Designing a minibinder against a Roadblock/LAMTOR2 domain protein

The target, a Roadblock/LAMTOR2 domain-containing protein from Streptomycetaceae: MTMPDGANETWYLAPITEIPGVRHALLMTLDGMVQARSENLSADDADGVAAMTSALHAASRAAVIPALGAAADTPIETVTVKVAEGTYMVMPAGANTLIAAAGDDSMHMGVVVHMMARQAKKLGEQHMSVSARSHDGAS

The starting binder, 63 residues long: SIMEKMEAYRDIFKSLLRFAKEKGYDELYRDLQRIAENLFDRLFKRHGFSEEDARDFLRELDD

Structure prediction before any mutation:
């Protein structure tokens, strides 16, 4: 029983948000539940971003099947959205989780993608090792 | 306002759900339904929507 859900998983976001140009980072489930958010992102905004990101991920998967001839269970490696204000990137972080980062034009994409992938790998390993114990006391 | 944001999200989900239903993308449809339910349930709770107001709000999502 132990488990401050958001506090523990916030550690995984800190190395990403410390990269110059990154404004926010977010960890969420495939069904749109926020698991961790960077400090300056409100709960309402995080909930909206998580829901839209999960929908984007699901729709992207459906699109690549006919567009690329992809298998129905193909994993999405990344989703990238660029706008005038910056770039938003999403990638899988384990079987049921997505990690995302948003940053402005000064953000070094290669550095951010590398750190996101590194943290996603750590998170996937963490979730496998804390399966049943982390949920015993939670509803 | 939170209501304006919620209405914008509802419009987006309504369009996506209609598309998925019309194309027979059953897995996408179920995913979008679950995502929408999770979003609105959390926002209803955080912002004090009554059960009646929440039901009225969600009625538009189903057409």
């Amino acid at each position: 029983m132990t488990m401050p859900d958001g506090a523990n998983e916030t550690w995984y976001l800190a190395p990403i948000t410390e990269i110059p140009g990154v404004r926010h980072a977010l960890l969420m489930t495939l069904d749109g539940m926020v698991q961790a958010r960077s400090e300056n992102l409100s709960a309402d905004d995080a909930d909206g971003v998580a829901a839209m990101t999960s929908a984007l991920h699901a729709a992207s998967r459906a699109a690549v099947i006919p567009a690329l001839g992809a298998a129905a269970d193909t994993p999405i490696e990344t989703v990238t959205v660029k706008v005038a204000e910056g770039t938003y990137m999403v990638m899988p972080a384990g079987a049921n989780t997505l990690i995302a980062a948003a940053g402005d034009d000064s953000m070094h994409m290669g550095v951010v993608v590398h750190m996101m992938a590194r943290q996603a790998k750590k998170l996937g390993e963490q979730h496998m090792s804390v399966s049943a114990r982390s949920h015993d006391g939670a509803s | 306002s939170i209501m304006e944001k919620m209405e914008a999200y509802r419009d987006i989900f309504k369009s996506l759900l209609r598309f998925a239903k019309e194309k027979g993308y059953d897995e996408l449809y179920r995913d979008l339904q679950r995502i929408a339910e999770n979003l609105f349930d959390r926002l209803f709770k955080r912002h004090g929507f009554s059960e009646e107001d929440a039901r009225d709000f969600l009625r538009e999502l189903d057409d």

The site is mostly helical. Target Asp44, Asp45 and Asp47 form an acidic patch, followed by a largely nonpolar stretch where target Gly48, Ala51, Ala55 and Ala58 flank Met52. A neighboring target loop adds Asp31 and Met33. The binder meets this surface with the first two of its three helices.

All structures here are computer models, and every outcome is a prediction drawn from them, with nothing measured. Each variant is built on and compared with the best design so far, the incumbent. Residues belong to the binder unless marked as the target's.

Is binding impaired by Asn38Asp + Leu39Asp?

Result: Yes, predicted binding is impaired. In the incumbent's second helix, Asn38 hydrogen-bonds to target Asp31, and Leu39 rests against target Asp47 and Ala51. The variant cannot be placed reliably, plausibly because both new carboxylates would face acidic residues.

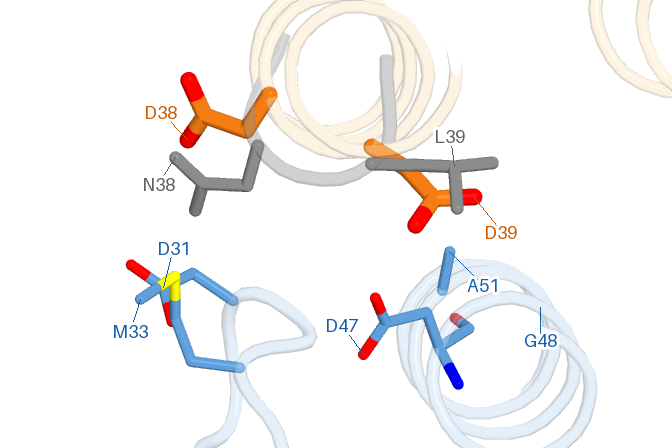
Asn38Asp + Leu39Asp near target Asp31, Met33, Asp47 and Ala51, with old side chains gray, new ones orange and target residues blue. These views use one predicted model apiece and draw its polar contacts as dashes; a bond that most other predictions lack is treated as absent in the text.

How does Leu28Val + Asp31Gly change binding?

Result: Predicted binding stays about the same, so the incumbent remains. In helix 2, Leu28 lies against target Ala58, whereas the shorter valine only grazes target Ala62. Glycine gives up binder Asp31's faint contact with target Ala58. Neither original contact appears essential.

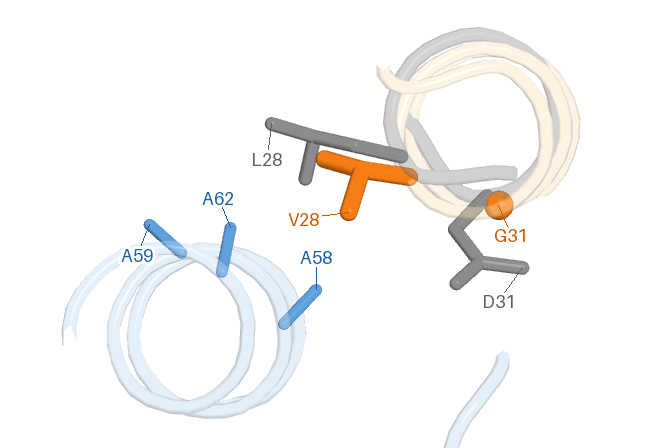
Leu28Val + Asp31Gly beside target Ala58, Ala59 and Ala62.

Should I prioritize Arg34Glu + Arg42Phe + Leu43Phe?

Result: No; predicted binding falls. Along helix 2, Arg34 meets target Asp31, Arg42 forms a salt bridge with target Asp47, and Leu43 leans on target Asp44. The variant's placement is uncertain. Removing two positive charges and adding a negative one probably suits this acidic surface poorly.

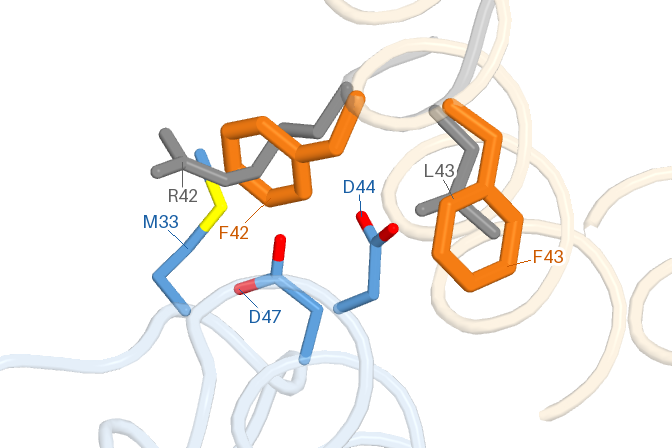
Arg42Phe + Leu43Phe with target Met33, Asp44 and Asp47.

Does the Lys5Arg + Ile35Glu variant still hold onto the target as well?

Result: No, it is predicted to hold less well. Lys5 in helix 1 pairs with target Asp45, while Ile35 in helix 2 nestles among target Asp31, Ala51 and Ser54. No dependable complex emerges. Arginine keeps the charge, but glutamate may be costly to bury beside an aspartate.

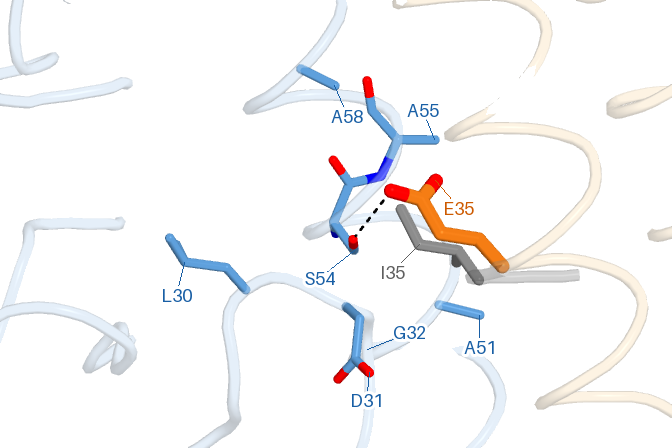
Ile35Glu among target Asp31, Ala51, Ser54 and Ala55.

Is binding impaired by Leu16Ala + Asn38Leu + Arg46His?

Result: Yes, modelled binding suffers. Leu16 in helix 1 only brushes target Ala55, but Arg46 in helix 2 bridges target Asp44 and Asp47. Histidine is mostly uncharged, and a leucine side chain cannot reproduce Asn38's hydrogen bonds. Either loss could explain why the variant finds no clear position.

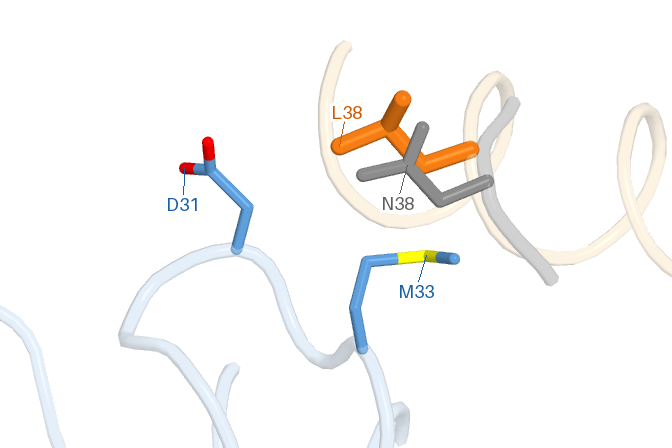
Asn38Leu next to target Asp31 and Met33.

What does Tyr9Met + His47Arg do to binding?

Result: It erodes predicted binding. Tyr9 in helix 1 covers target Gly48 and Met52, and His47 in helix 2 hydrogen-bonds to target Asp44. The new contacts are unresolved, though the rings may fit here better than flexible chains.

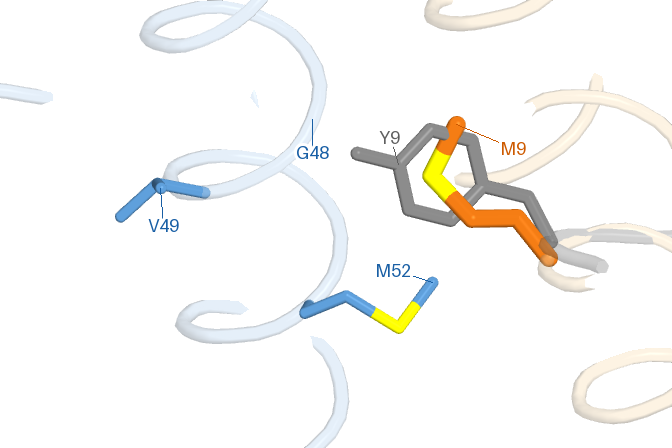
Tyr9Met with target Gly48, Val49 and Met52.

Does Phe13Tyr + Arg46Met + His47Lys deserve priority?

Result: No; expected binding drops. Phe13 in helix 1 sits against target Met52. The replacements add a hydroxyl to that nonpolar contact, remove Arg46's charge and change a hydrogen-bond partner of target Asp44. Without a trustworthy model, their effects remain tangled.

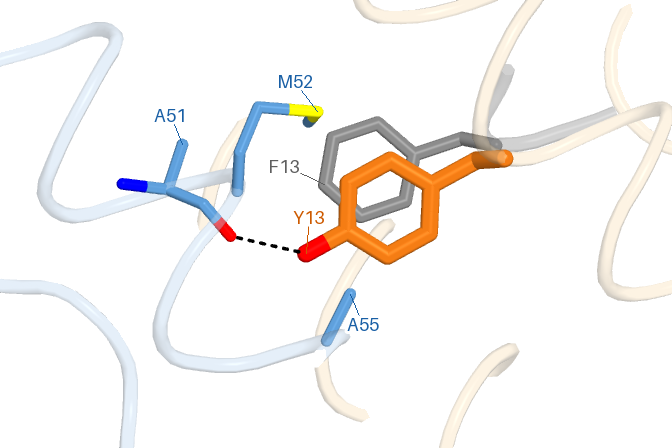
Phe13Tyr near target Ala51, Met52 and Ala55.

Does Leu28Val + Arg42Leu hold the target as well as the incumbent?

Result: No, its predicted hold is weaker. Its placement is unclear, but leucine cannot make Arg42's salt bridge to target Asp47. Since Leu28Val is tolerated alongside Asp31Gly, the lost charge is the likelier cause.

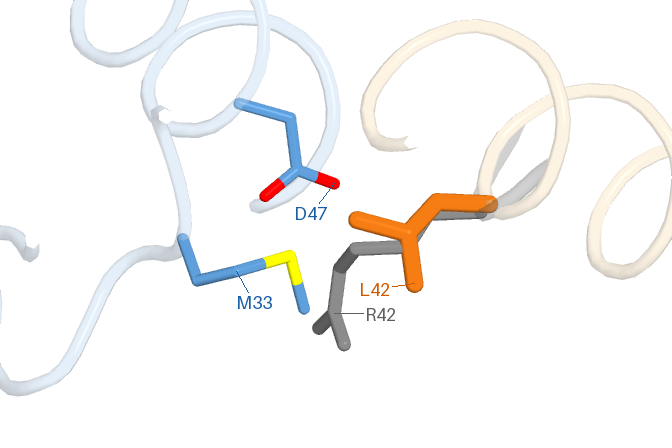
Arg42Leu beside target Met33 and Asp47.

Is binding impaired by Asp31Thr + Leu32Phe?

Result: Not at all; predicted binding is enhanced, and this becomes the incumbent. In helix 2, Thr31 still skims target Ala58, and Phe32 takes over leucine's contact with target Ala55, which Ile35 now reaches too. A larger hydrophobic group and one less charge may both suit this alanine-rich surface.

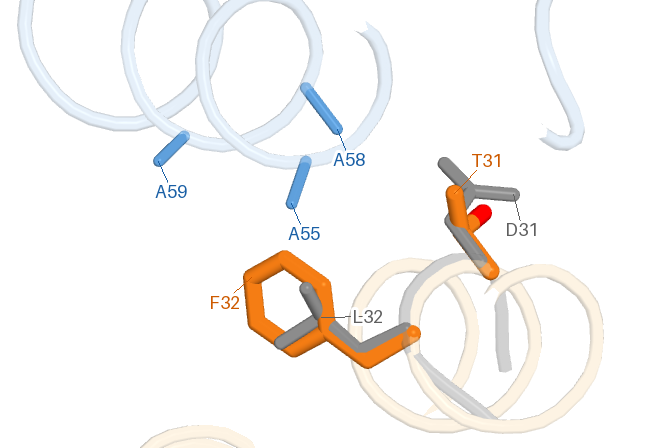
Asp31Thr + Leu32Phe with target Ala55, Ala58 and Ala59.

How does Phe13Tyr + Leu39Phe change binding?

Result: It erodes predicted binding severely. Phe13's contact with target Met52 and Leu39's with target Asp47 and Ala51 give way to an uncertain arrangement. A ring may crowd position 39, or the hydroxyl may be unwelcome at 13.

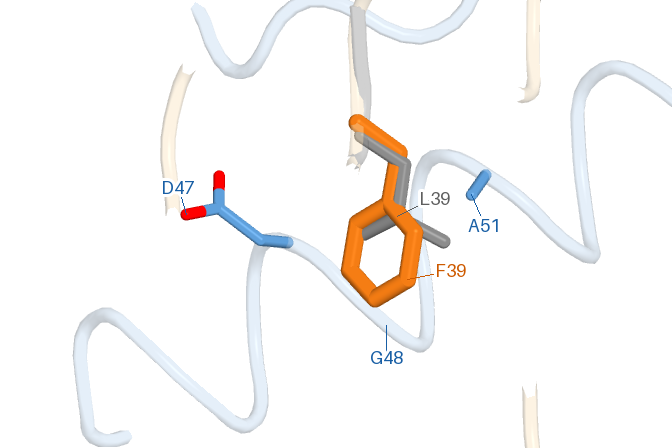
Leu39Phe near target Asp47, Gly48 and Ala51.

Should I prioritize Lys23Ala + Ala54Leu?

Result: Yes; predicted binding rises, and both replacements carry forward. Neither position 23 in helix 1 nor 54 in helix 3 steadily touches the target, before or after. The contacts do not explain the gain; an effect on the binder's own fold is possible.

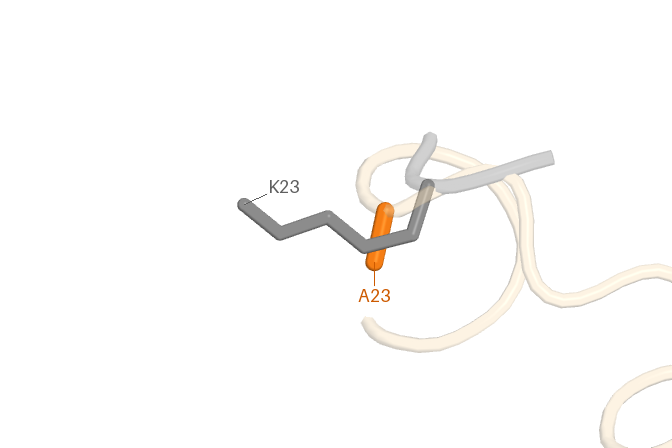
Lys23Ala, with no target residue close enough to draw.

Does the Arg10Gln + Gln33His variant hold on as well as before?

Result: Yes, about as well in the prediction, and the incumbent stays. These positions in helices 1 and 2 make no lasting target contact in either design, which may explain their tolerance.

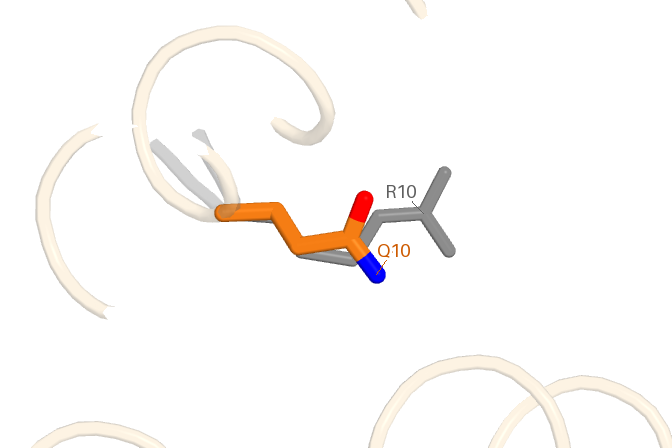
Arg10Gln, with no target residue in drawing range.

Is binding impaired by Lys5Arg + Phe40Tyr?

Result: Yes, computed binding is impaired. Lys5 makes only glancing contact with target Asp45 in this incumbent, and Arg5 forms a salt bridge there. Position 40 in helix 2 stays off the target. The contacts leave the decline unexplained.

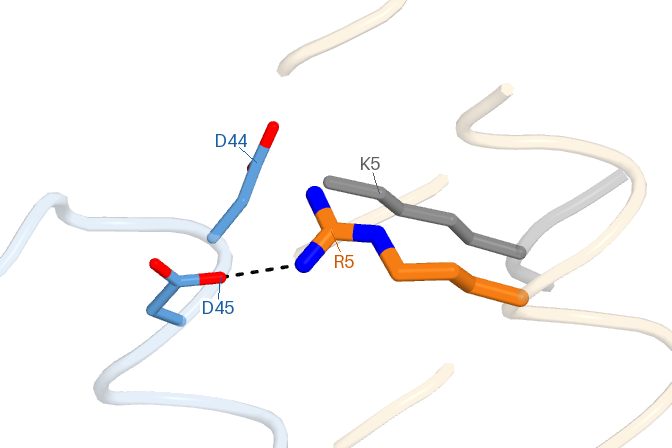
Lys5Arg beside target Asp44 and Asp45.

What does Ile12Gly + Leu43Val do to binding?

Result: It sharply reduces predicted binding. Ile12 in helix 1 presses against target Met52, a contact glycine loses. Val43 merely brushes target Asp44 and Asp47, where leucine sits firmly against the former. Both probably leave gaps, and glycine may also loosen the helix.

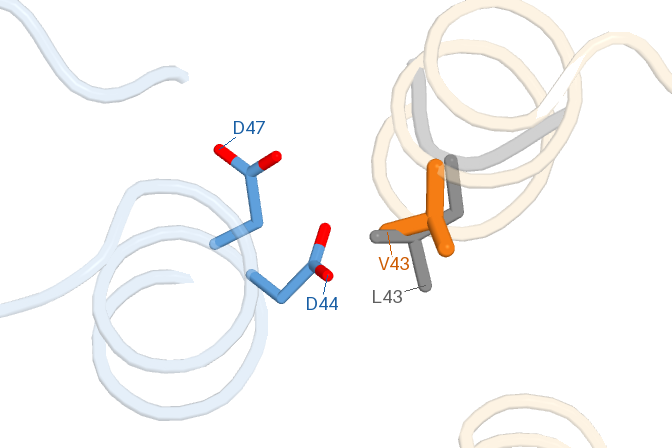
Leu43Val with target Asp44 and Asp47.

Should I prioritize Phe13Tyr + Leu39Phe on the current incumbent?

Result: No; predicted binding again falls steeply. No reliable interface replaces the contacts with target Met52, Asp47 and Ala51. The changes at positions 23 and 54 evidently do not rescue this pair.

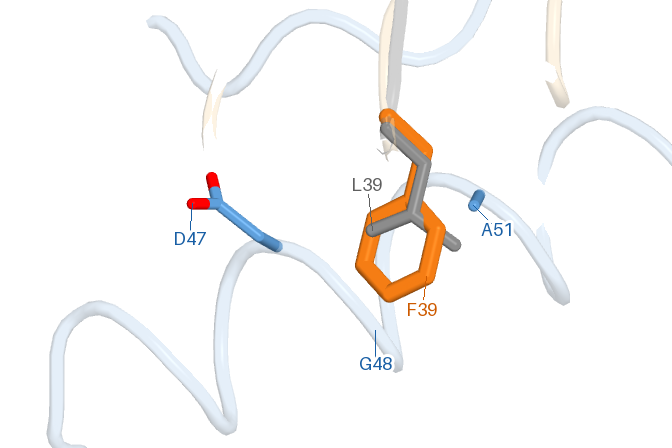
Leu39Phe laid onto the earlier design's pose, near target Asp47, Gly48 and Ala51.

Does Leu16Val + Leu43Phe + Arg46Met keep the same hold on the target?

Result: No, it is expected to hold far less well. Its contacts cannot be assigned. Methionine cannot keep Arg46's two salt bridges, phenylalanine may crowd target Asp44, and valine, near target Ala55, favors helices less than leucine. Any could contribute.

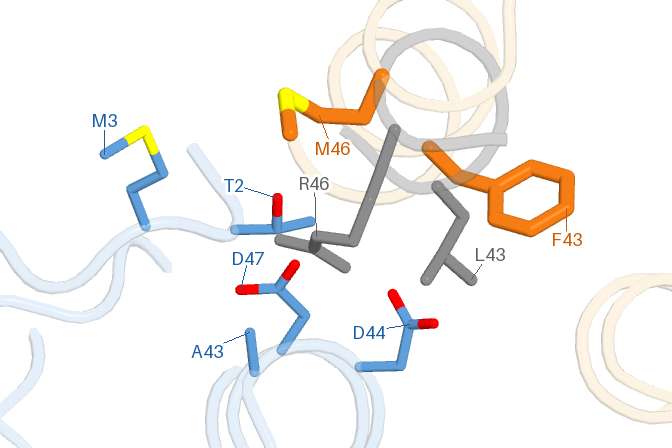
Leu43Phe + Arg46Met near target Ala43, Asp44 and Asp47.

Is binding impaired by Tyr9Ala + Phe13Arg + Arg34Glu?

Result: Yes, predicted binding is badly impaired. Both aromatic partners of target Met52 disappear, and an acid replaces the arginine beside target Asp31. Lost nonpolar packing and charge repulsion could explain why no convincing complex forms.

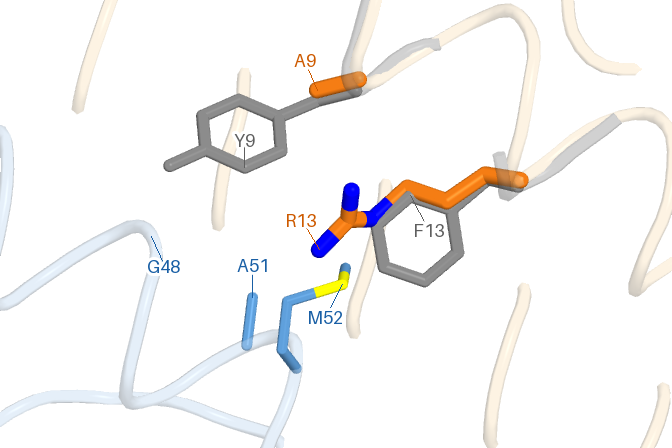
Tyr9Ala + Phe13Arg laid onto the earlier design's pose, with target Gly48, Ala51 and Met52.

How does Lys5Arg + Phe19Ala + Asp53Gly change binding?

Result: It greatly boosts predicted binding, giving a new incumbent. Arg5 turns a light touch on target Asp45 into a salt bridge, and loop residue Tyr25 now settles against target Ala62. Positions 19 in helix 1 and 53 in helix 3 remain off the interface. Because the same bridge accompanies a loss with Phe40Tyr, Arg5 cannot take sole credit; the other replacements may help indirectly.

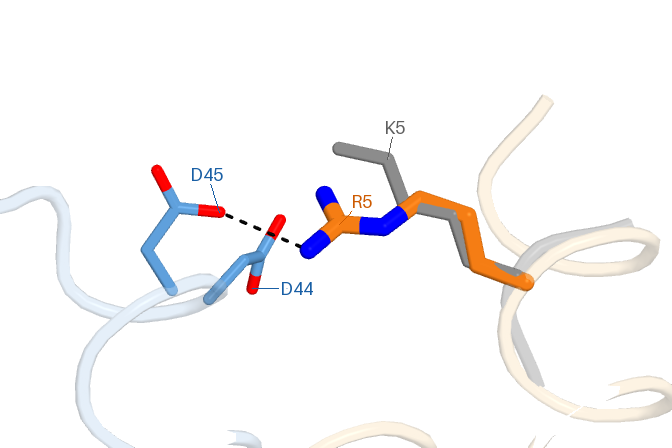
Lys5Arg with target Asp44 and Asp45.

Should I prioritize Ile2Arg + Tyr9Lys?

Result: No; predicted binding falls. In helix 1, Arg2 forms a salt bridge with target Asp44, which isoleucine only grazes, and Phe13 gains target Ala51. However, Lys9 loses target Met52 and scarcely reaches target Gly48, while Arg5's bridge disappears. The losses apparently outweigh the gains.

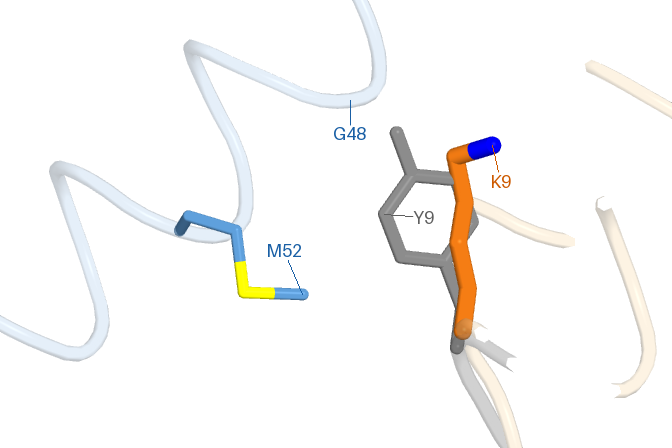
Tyr9Lys beside target Gly48 and Met52.

The best design, predicted to bind far better than the start, carries Lys5Arg + Phe19Ala + Lys23Ala + Asp31Thr + Leu32Phe + Asp53Gly + Ala54Leu: SIMERMEAYRDIFKSLLRAAKEAGYDELYRTFQRIAENLFDRLFKRHGFSEEGLRDFLRELDD

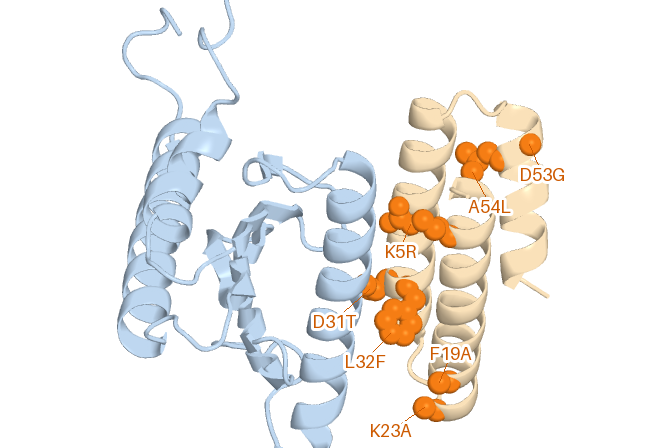
The whole final complex, with the target pale blue, the binder pale orange and side chains that differ from the start as orange spheres.

The predictions favor a nonpolar center: Tyr9, Ile12 and Phe13 around target Met52, with Phe32, Ile35 and Leu39 over target Ala51 and Ala55. Tyr25 and the more tolerant Leu28 extend this cover to target Ala62 and Ala58. Around the acidic patch they favor positive charges and hydrogen-bonding groups, namely Arg5, Arg42, Arg46 and His47, with leucine at 43. At target Asp31 they favor Arg34 and the hydrogen bonds of Asn38.

Since the replacements come in groups, advice on single positions is inferred. The predictions argue against acids at 34, 35, 38 or 39, bulky rings at 39 or 43, added polarity at 13, and giving up the ring at 9, the side chain at 12 or the charges at 42 and 46. An extra salt bridge appears to be no substitute for a well-covered nonpolar center.